The starting design was a helical minibinder of 75 residues, and it had no reliable modelled position on its target, a DUF4376 domain-containing protein.

Target sequence: MTMLYQTMFEELLVAQGFDGLVTDHKNKLAQTLADRYKLSIFDITPAFILEHHKKLKMQLLDETCENAIKNGFTSVNGHKYRLNDGDQINFLGQKDYLRDEPDVTNVLWRTEDAGYVDHTREDWMVVQKEAFNHKLTQLTKYNTYVQKIKNAVTDKEVYNTNWEN

Starting design: MLEEFKRRFEELLKELKTAEEAARAGARLAAEFDRAALDANPGLDEDSPEYEELEESKSEFLDFQFEQIEEFEKQ

In silico complex, binder last:
């Protein structure tokens, strides 16, 4: 019960902002924070809540970034490629293998739209570069959002910093 | 409006696996409810009885979500 209450009010803070909460739920959020940090309710100031909101929002954006990376990308070859943690490791391993084995001309690799597809070495290397650029793009986007959150001085600024696809 | 959003939340829960997912989905749906309510009542005076009814409706939806998530967690 108590953990569910903390989770729900923190999710509400992220989803609606503090200004968007009904008065009863503003009070419950403040009491939850006071209890968690062993503080007086009077220590739960607007500034305290803003910093807590920033922390939660950055955690959400971090998770969203990770999911955007893992969900992968569509290559110029038209196929869709997943990029979860295992896929990223496999990309590195395959690249290293191709470096050590110059006579290997083809790579069988999983696509999300067509299953395993045979790629020439050259075509696979394009996919590997696209995968790296996809990850870099998401991380750069994440950093931009984090800078906006860190510079925010109002609840609405934090609330309005959202991942845009 | 309230009954439709309650029904939508019940449908969402059928697709979810954890209480944390349910809390996140519920919070997003609650934000959607709040926006829909504001769009239906433009320029509503914050001191009016109509505004108080709107706030009570928001609270009722959130309380409903808490009840549903508690039942979800017991399963």
């Amino acid at each position: 019960m108590t953990m569910l209450y903390q989770t729900m009010f923190e999710e509400l803070l992220v989803a609606q902002g503090f200004d968007g909460l009904v008065t009863d739920h503003k009070n419950k959020l403040a009491q939850t924070l006071a209890d968690r940090y062993k503080l007086s309710i009077f220590d739960i100031t607007p500034a305290f809540i803003l910093e807590h909101h920033k922390k939660l929002k950055m955690q959400l954006l971090d998770e969203t970034c990770e999911n955007a990376i893992k969900n992968g990308f569509t290559s110029v070859n038209g196929h869709k490629y997943r990029l979860n943690d295992g896929d990223q490791i496999n990309f590195l391993g395959q690249k290293d293998y191709l470096r050590d084995e110059p006579d290997v001309t083809n790579v069988l690799w999983r696509t999300e739209d067509a299953g395993y597809v045979d790629h020439t070495r050259e075509d696979w290397m394009v996919v590997q570069k696209e995968a790296f650029n996809h990850k870099l793009t998401q991380l750069t986007k994440y950093n931009t959002y984090v800078q906006k959150i860190k510079n925010a001085v109002t609840d609405k600024e934090v609330y309005n910093t959202n991942w845009e696809n | 409006m309230l009954e439709e959003f309650k029904r939508r939340f019940e449908e969402l829960l059928k697709e979810l696996k954890t209480a944390e997912e349910a809390a996140r989905a519920g919070a997003r749906l609650a934000a959607e409810f709040d926006r829909a309510a504001l769009d239906a009542n433009p320029g509503l005076d914050e001191d009016s009885p109509e505004y108080e009814e709107l706030e009570e409706s928001k609270s009722e939806f959130l309380d409903f979500q808490f009840e549903q998530i508690e039942e979800f967690e017991k399963q």

All structures and outcomes here were computed, not measured. Each variant was compared with its parent, the best design up to that point.

The first variant, S59->L with D63->N in binder helix 3, was predicted to be harmful. Neither it nor the parent docked convincingly, so contacts could not explain why.

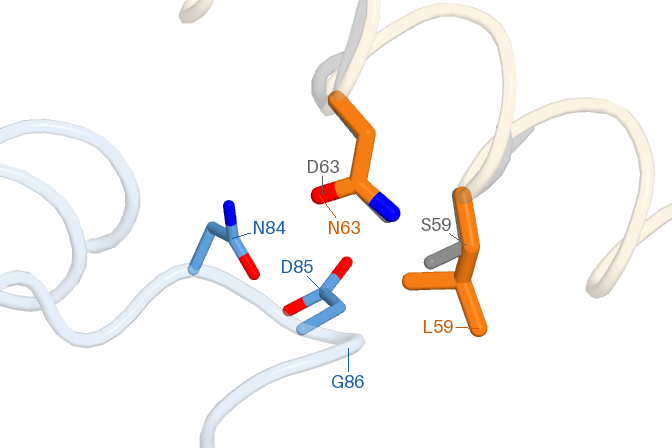
S59->L and D63->N near target N84, D85 and G86, with the parent laid onto the new pose (old side chains gray, new ones orange, target residues blue). Throughout, dashed lines are the polar contacts of just the one model drawn; the text counts only contacts that most of the models share.

R24->L in helix 2, paired with Q65->A in helix 3, was expected to reduce affinity. Two polar side chains became nonpolar, but the binder's placement remained uncertain.

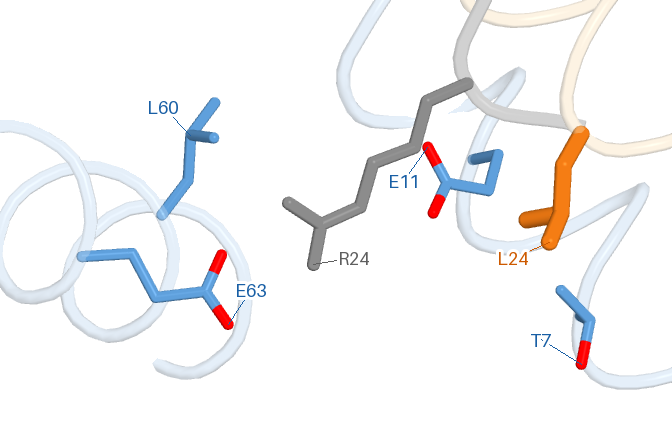
R24->L with target T7, E11, L60 and E63.

Combining A27->F in helix 2 with K58->M in helix 3 was predicted to be harmful. The added hydrophobic surface produced no dependable binding mode.

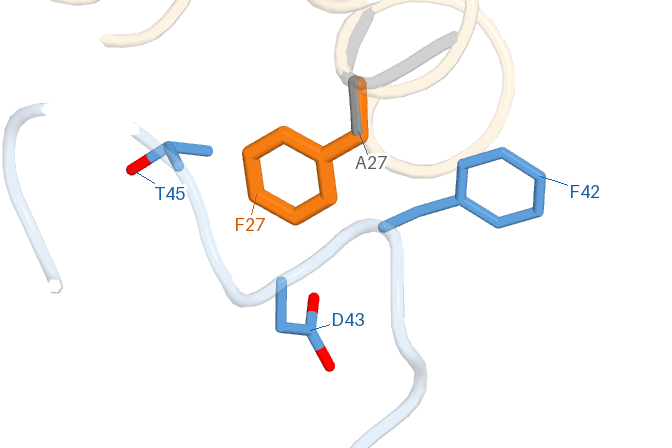
A27->F near target F42, D43 and T45, with the parent laid onto the new pose.

K58->M alone was expected to enhance affinity and became the parent. The binder now had a credible pose, with M58 against target V22. Methionine keeps much of lysine's reach without its charge, which probably suits a valine neighbour. The comparison also pointed to A27->F as the liability in the previous variant.

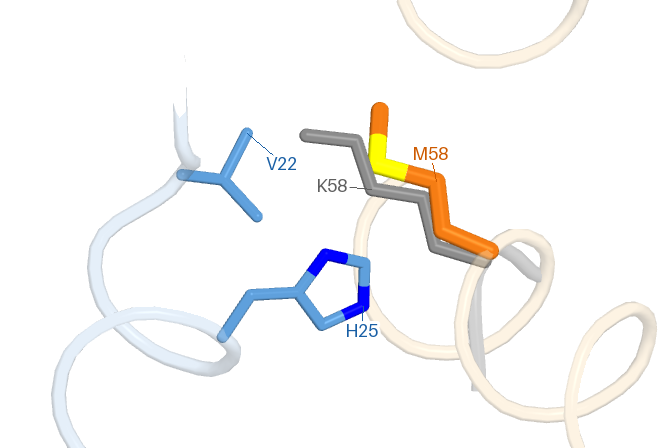
K58->M with target V22 and H25, the parent laid onto the new pose.

L62->F in helix 3 was predicted to be harmless, with no clear gain, and was not kept. The leucine had rested on target M8, F9 and H25. The ring retained M8 and F9 but exchanged H25 for L12, while binder I69 reached M8. Either side chain seemed to fit this largely hydrophobic patch.

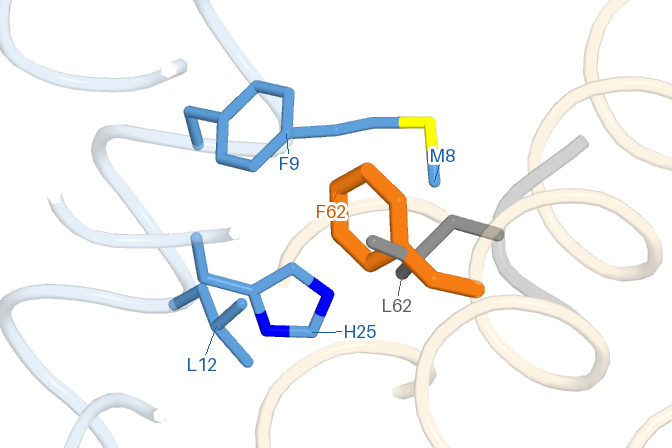
L62->F among target M8, F9, L12 and H25.

A large drop in affinity was expected from R24->M with E70->Y, and the pose became unreliable. Binder R24 had lain against target E11 and formed salt bridges with E11 and E63, which methionine cannot do. That is a plausible cause, although binder E70, which had only grazed target L4, changed too.

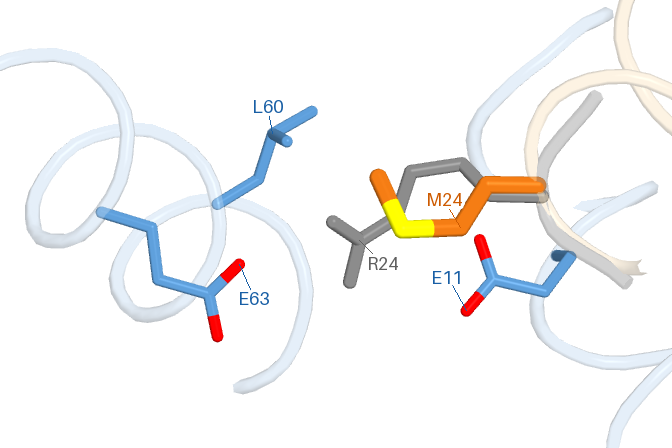
R24->M with target E11, L60 and E63.

D34->Q in helix 2 was predicted to be harmful. Glutamine preserved the aspartate's hydrogen bond to target Q16, added one to the backbone of G20 and touched V22. Binder A23 and A27 also gained contact with target T7 and M8, respectively. These additions did not explain the decline.

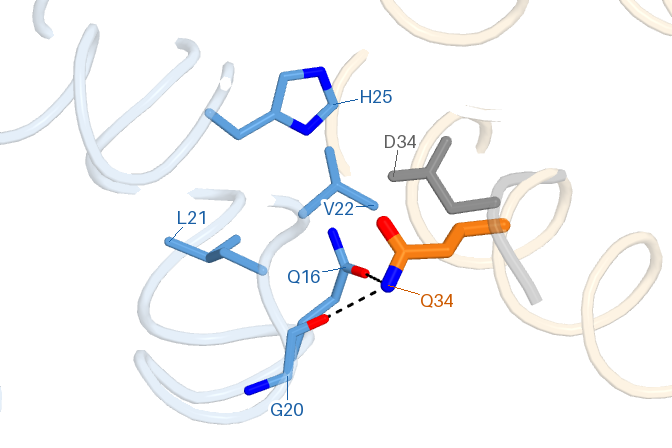
D34->Q with target Q16, G20, L21, V22 and H25.

The variant with R28->M and L62->A was predicted to be very harmful and had no trustworthy pose. Binder R28 had merely brushed target A15, whereas L62 had covered M8, F9 and H25. Alanine was probably too short to fill that space.

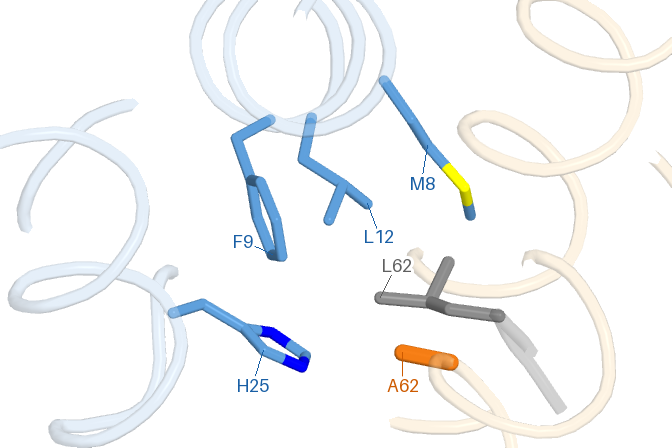
L62->A with target M8, F9, L12 and H25.

A30->V with Q65->M was expected to reduce affinity. Both positions went from glancing contact to firmer packing, V30 on target L12 and M65 on M8. Binder A19, A23 and L62 also picked up target L4, T7 and K28, respectively. However, binder R24 lost its salt bridge to target E63, and L62 left H25, suggesting that the larger side chains had shifted the fit.

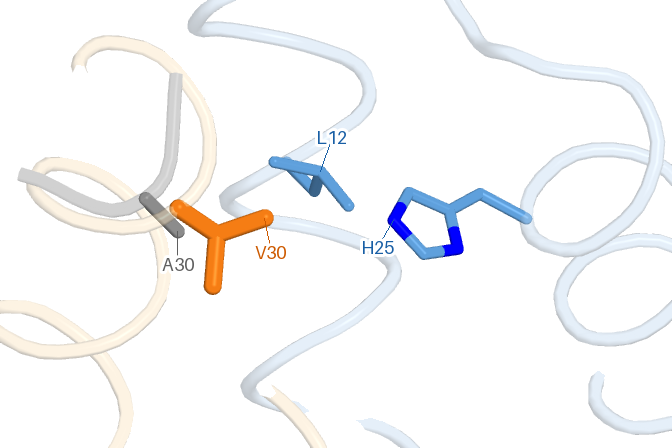
A30->V with target L12 and H25.

Together, D34->S and L62->D were predicted to be harmful. The binder adopted a different pose: S34 hydrogen-bonded to the backbone of target L108 in place of Q16, and D62 formed a salt bridge with target R82 and a hydrogen bond with N90. A carboxylate would be costly to bury against target M8 and F9, which may explain the move.

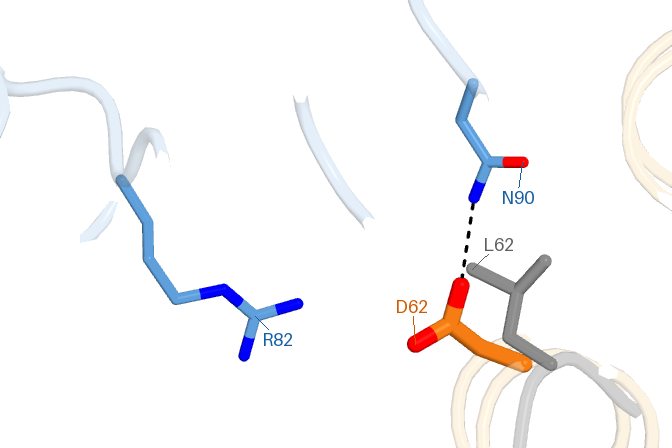
L62->D with target R82 and N90, the parent laid onto the new pose.

R28->M with L62->F was expected to enhance affinity greatly, and this variant became the parent. Where leucine had met target M8, F9 and H25, F62 spanned Y5, M8, F9 and L12. Binder A23 and I69 also closed onto M8. Since L62->F alone had been neutral, the gain appeared to need R28->M, at least alongside the ring. Yet M28, like the arginine, only skimmed target A15, so its own contacts did not show why.

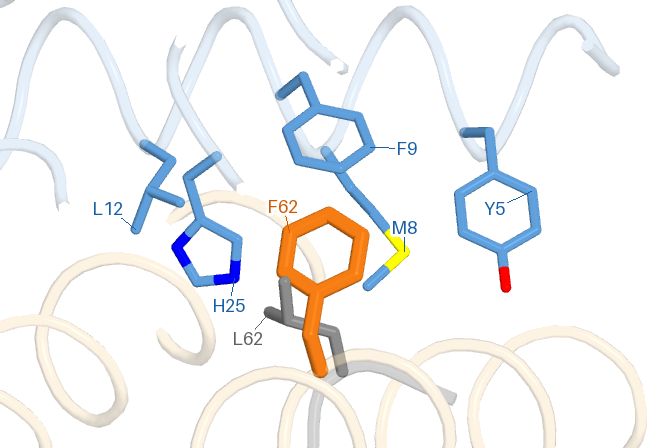
L62->F among target Y5, M8, F9 and L12, with H25.

The prediction for F62->G with Q65->I was strongly harmful. Glycine gave up the ring's packing and scarcely reached target M8 and H25. Binder I65 sat more firmly on M8 than glutamine had, but F66 lost target L4 and M8, and I69 lost M8. Binder D63 gained a salt bridge to target K28 while approaching the like-charged D24. Removing the ring likely loosened the hydrophobic centre of the interface.

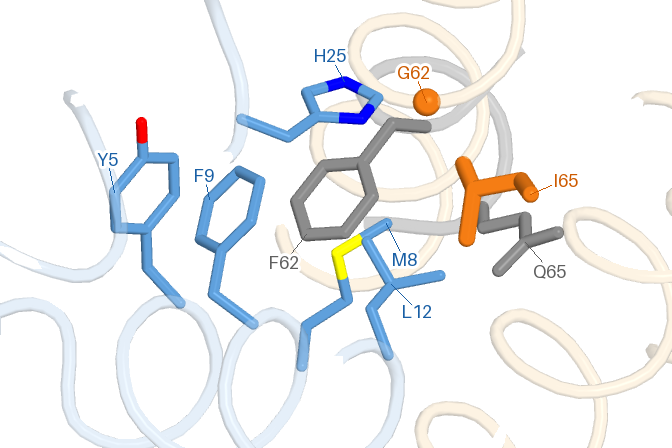
F62->G and Q65->I with target Y5, M8, F9, L12 and H25.

Q65->Y and E70->Y in helix 3 were expected to reduce affinity sharply. The original residues had made only light contact, with target M8 and L4 respectively, and with the tyrosines no convincing pose remained. Crowding is possible, but neither mutation was tested alone.

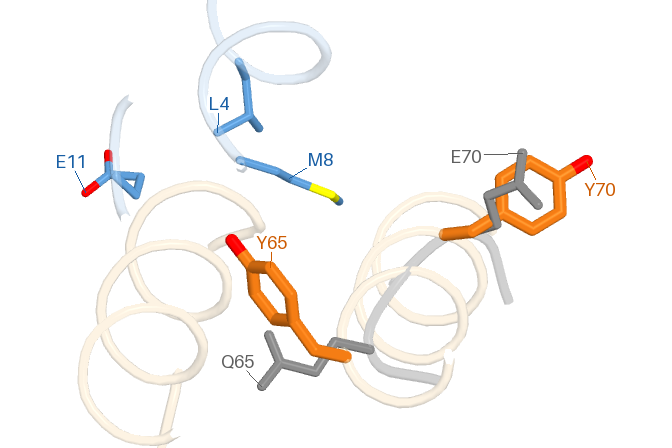
Q65->Y and E70->Y near target L4, M8 and E11.

A30->M with L38->D, both in helix 2, was predicted to be helpful and was carried forward. Binder A30 had only just reached target L12 and Q16, whereas M30 packed against L12. Position 38 had no consistent target contact before or after, and binder D34 lost its hydrogen bond to target Q16. Valine at 30 had also reached L12 in a poorer variant, so that contact alone was no guarantee. Methionine's flexibility may have helped, but its effect could not be separated from that of L38->D.

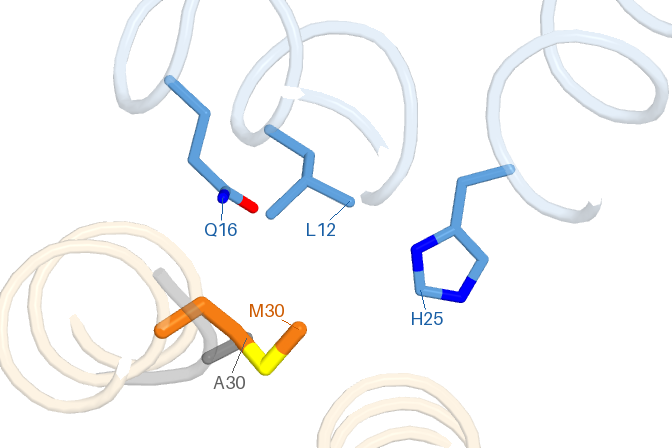
A30->M with target L12, Q16 and H25.

A27->L with M28->W was predicted to be severely harmful, leaving the pose in doubt. Binder A27 had nestled against target E11 and L12, with M28 at the fringe near A15. As with the earlier phenylalanine, there may have been no room for a large residue at 27, though the tryptophan could also have interfered.

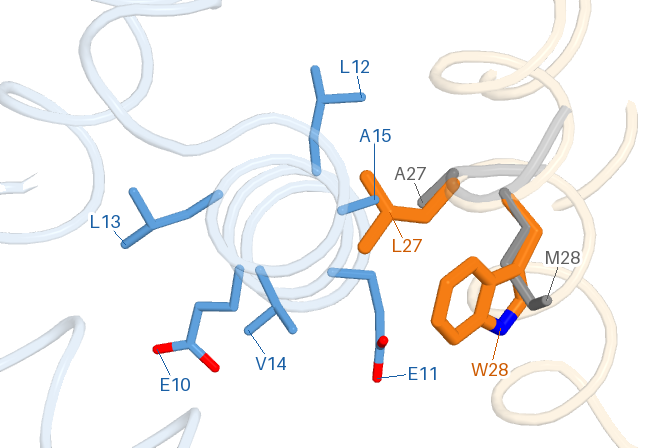
A27->L and M28->W beside target E10 through A15, with the variant laid onto the parent's pose.

Lower affinity was expected from A31->G with F66->G. Binder A31 had packed on target A15, while G31 only grazed Q16. Binder F66 had covered target L4, Y5 and M8, which G66 hardly reached. Besides removing hydrophobic contact, the glycines may have destabilised their helices.

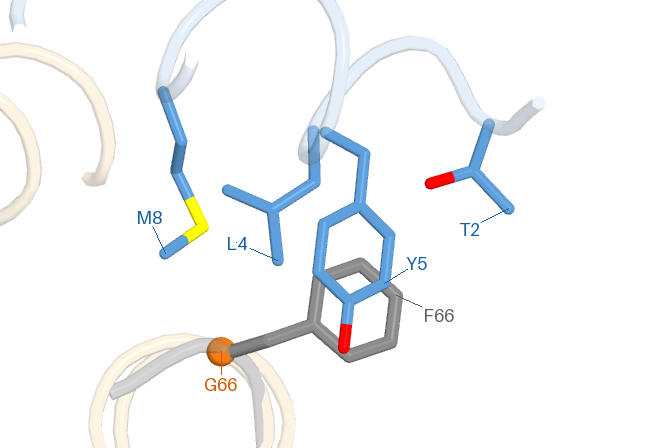
F66->G with target T2, L4, Y5 and M8.

R24->L with F62->M was predicted to be highly harmful, and the binder no longer docked reliably. The pair removed both the arginine that bridged target E11 and E63 and the ring that lay across Y5, M8, F9, L12 and H25. Either loss could have been responsible.

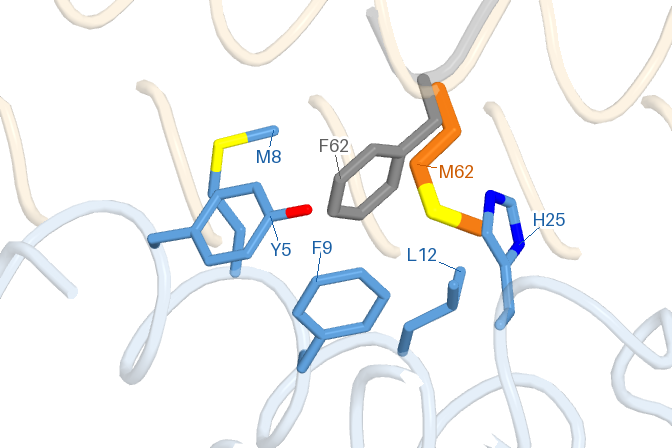
F62->M with target Y5, M8, F9, L12 and H25, the variant laid onto the parent's pose.

The best design overall carried R28->M, A30->M, L38->D, K58->M and L62->F. It had a confidently modelled interface and was expected to bind far more strongly than the starting design.

Final design: MLEEFKRRFEELLKELKTAEEAARAGAMLMAEFDRAADDANPGLDEDSPEYEELEESMSEFFDFQFEQIEEFEKQ

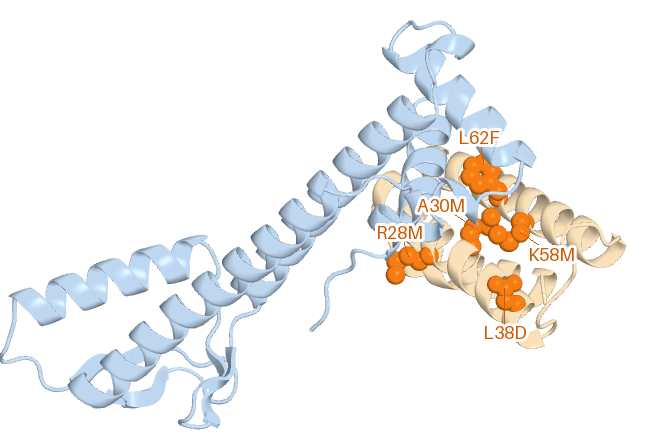
The final complex, with the target pale blue, the binder pale orange and the side chains that differ from the start as orange spheres.

The predictions favored a binder that covered the target's hydrophobic helical face with helices 2 and 3. In helix 3, that meant a large nonpolar residue at 62, with phenylalanine spanning target Y5, M8, F9, L12 and H25. Binder F66 and I69 extended the cover over target L4 and M8, while M58, supported by E55, lay against target V22. In helix 2, the preferred design had alanines at 23, 27 and 31 where it approached the target closely, M30 on target L12, and R24 to pair with target E11 and E63. Methionine at 28 was favored alongside F62, despite making little contact.

The predictions disfavored tiny or acidic residues at binder position 62, bulk at 27, glycines at 31 and 66, tyrosines at 65 and 70, nonpolar replacements for R24, and glutamine in place of D34. Most of these were tested only in pairs, so their individual costs remained uncertain.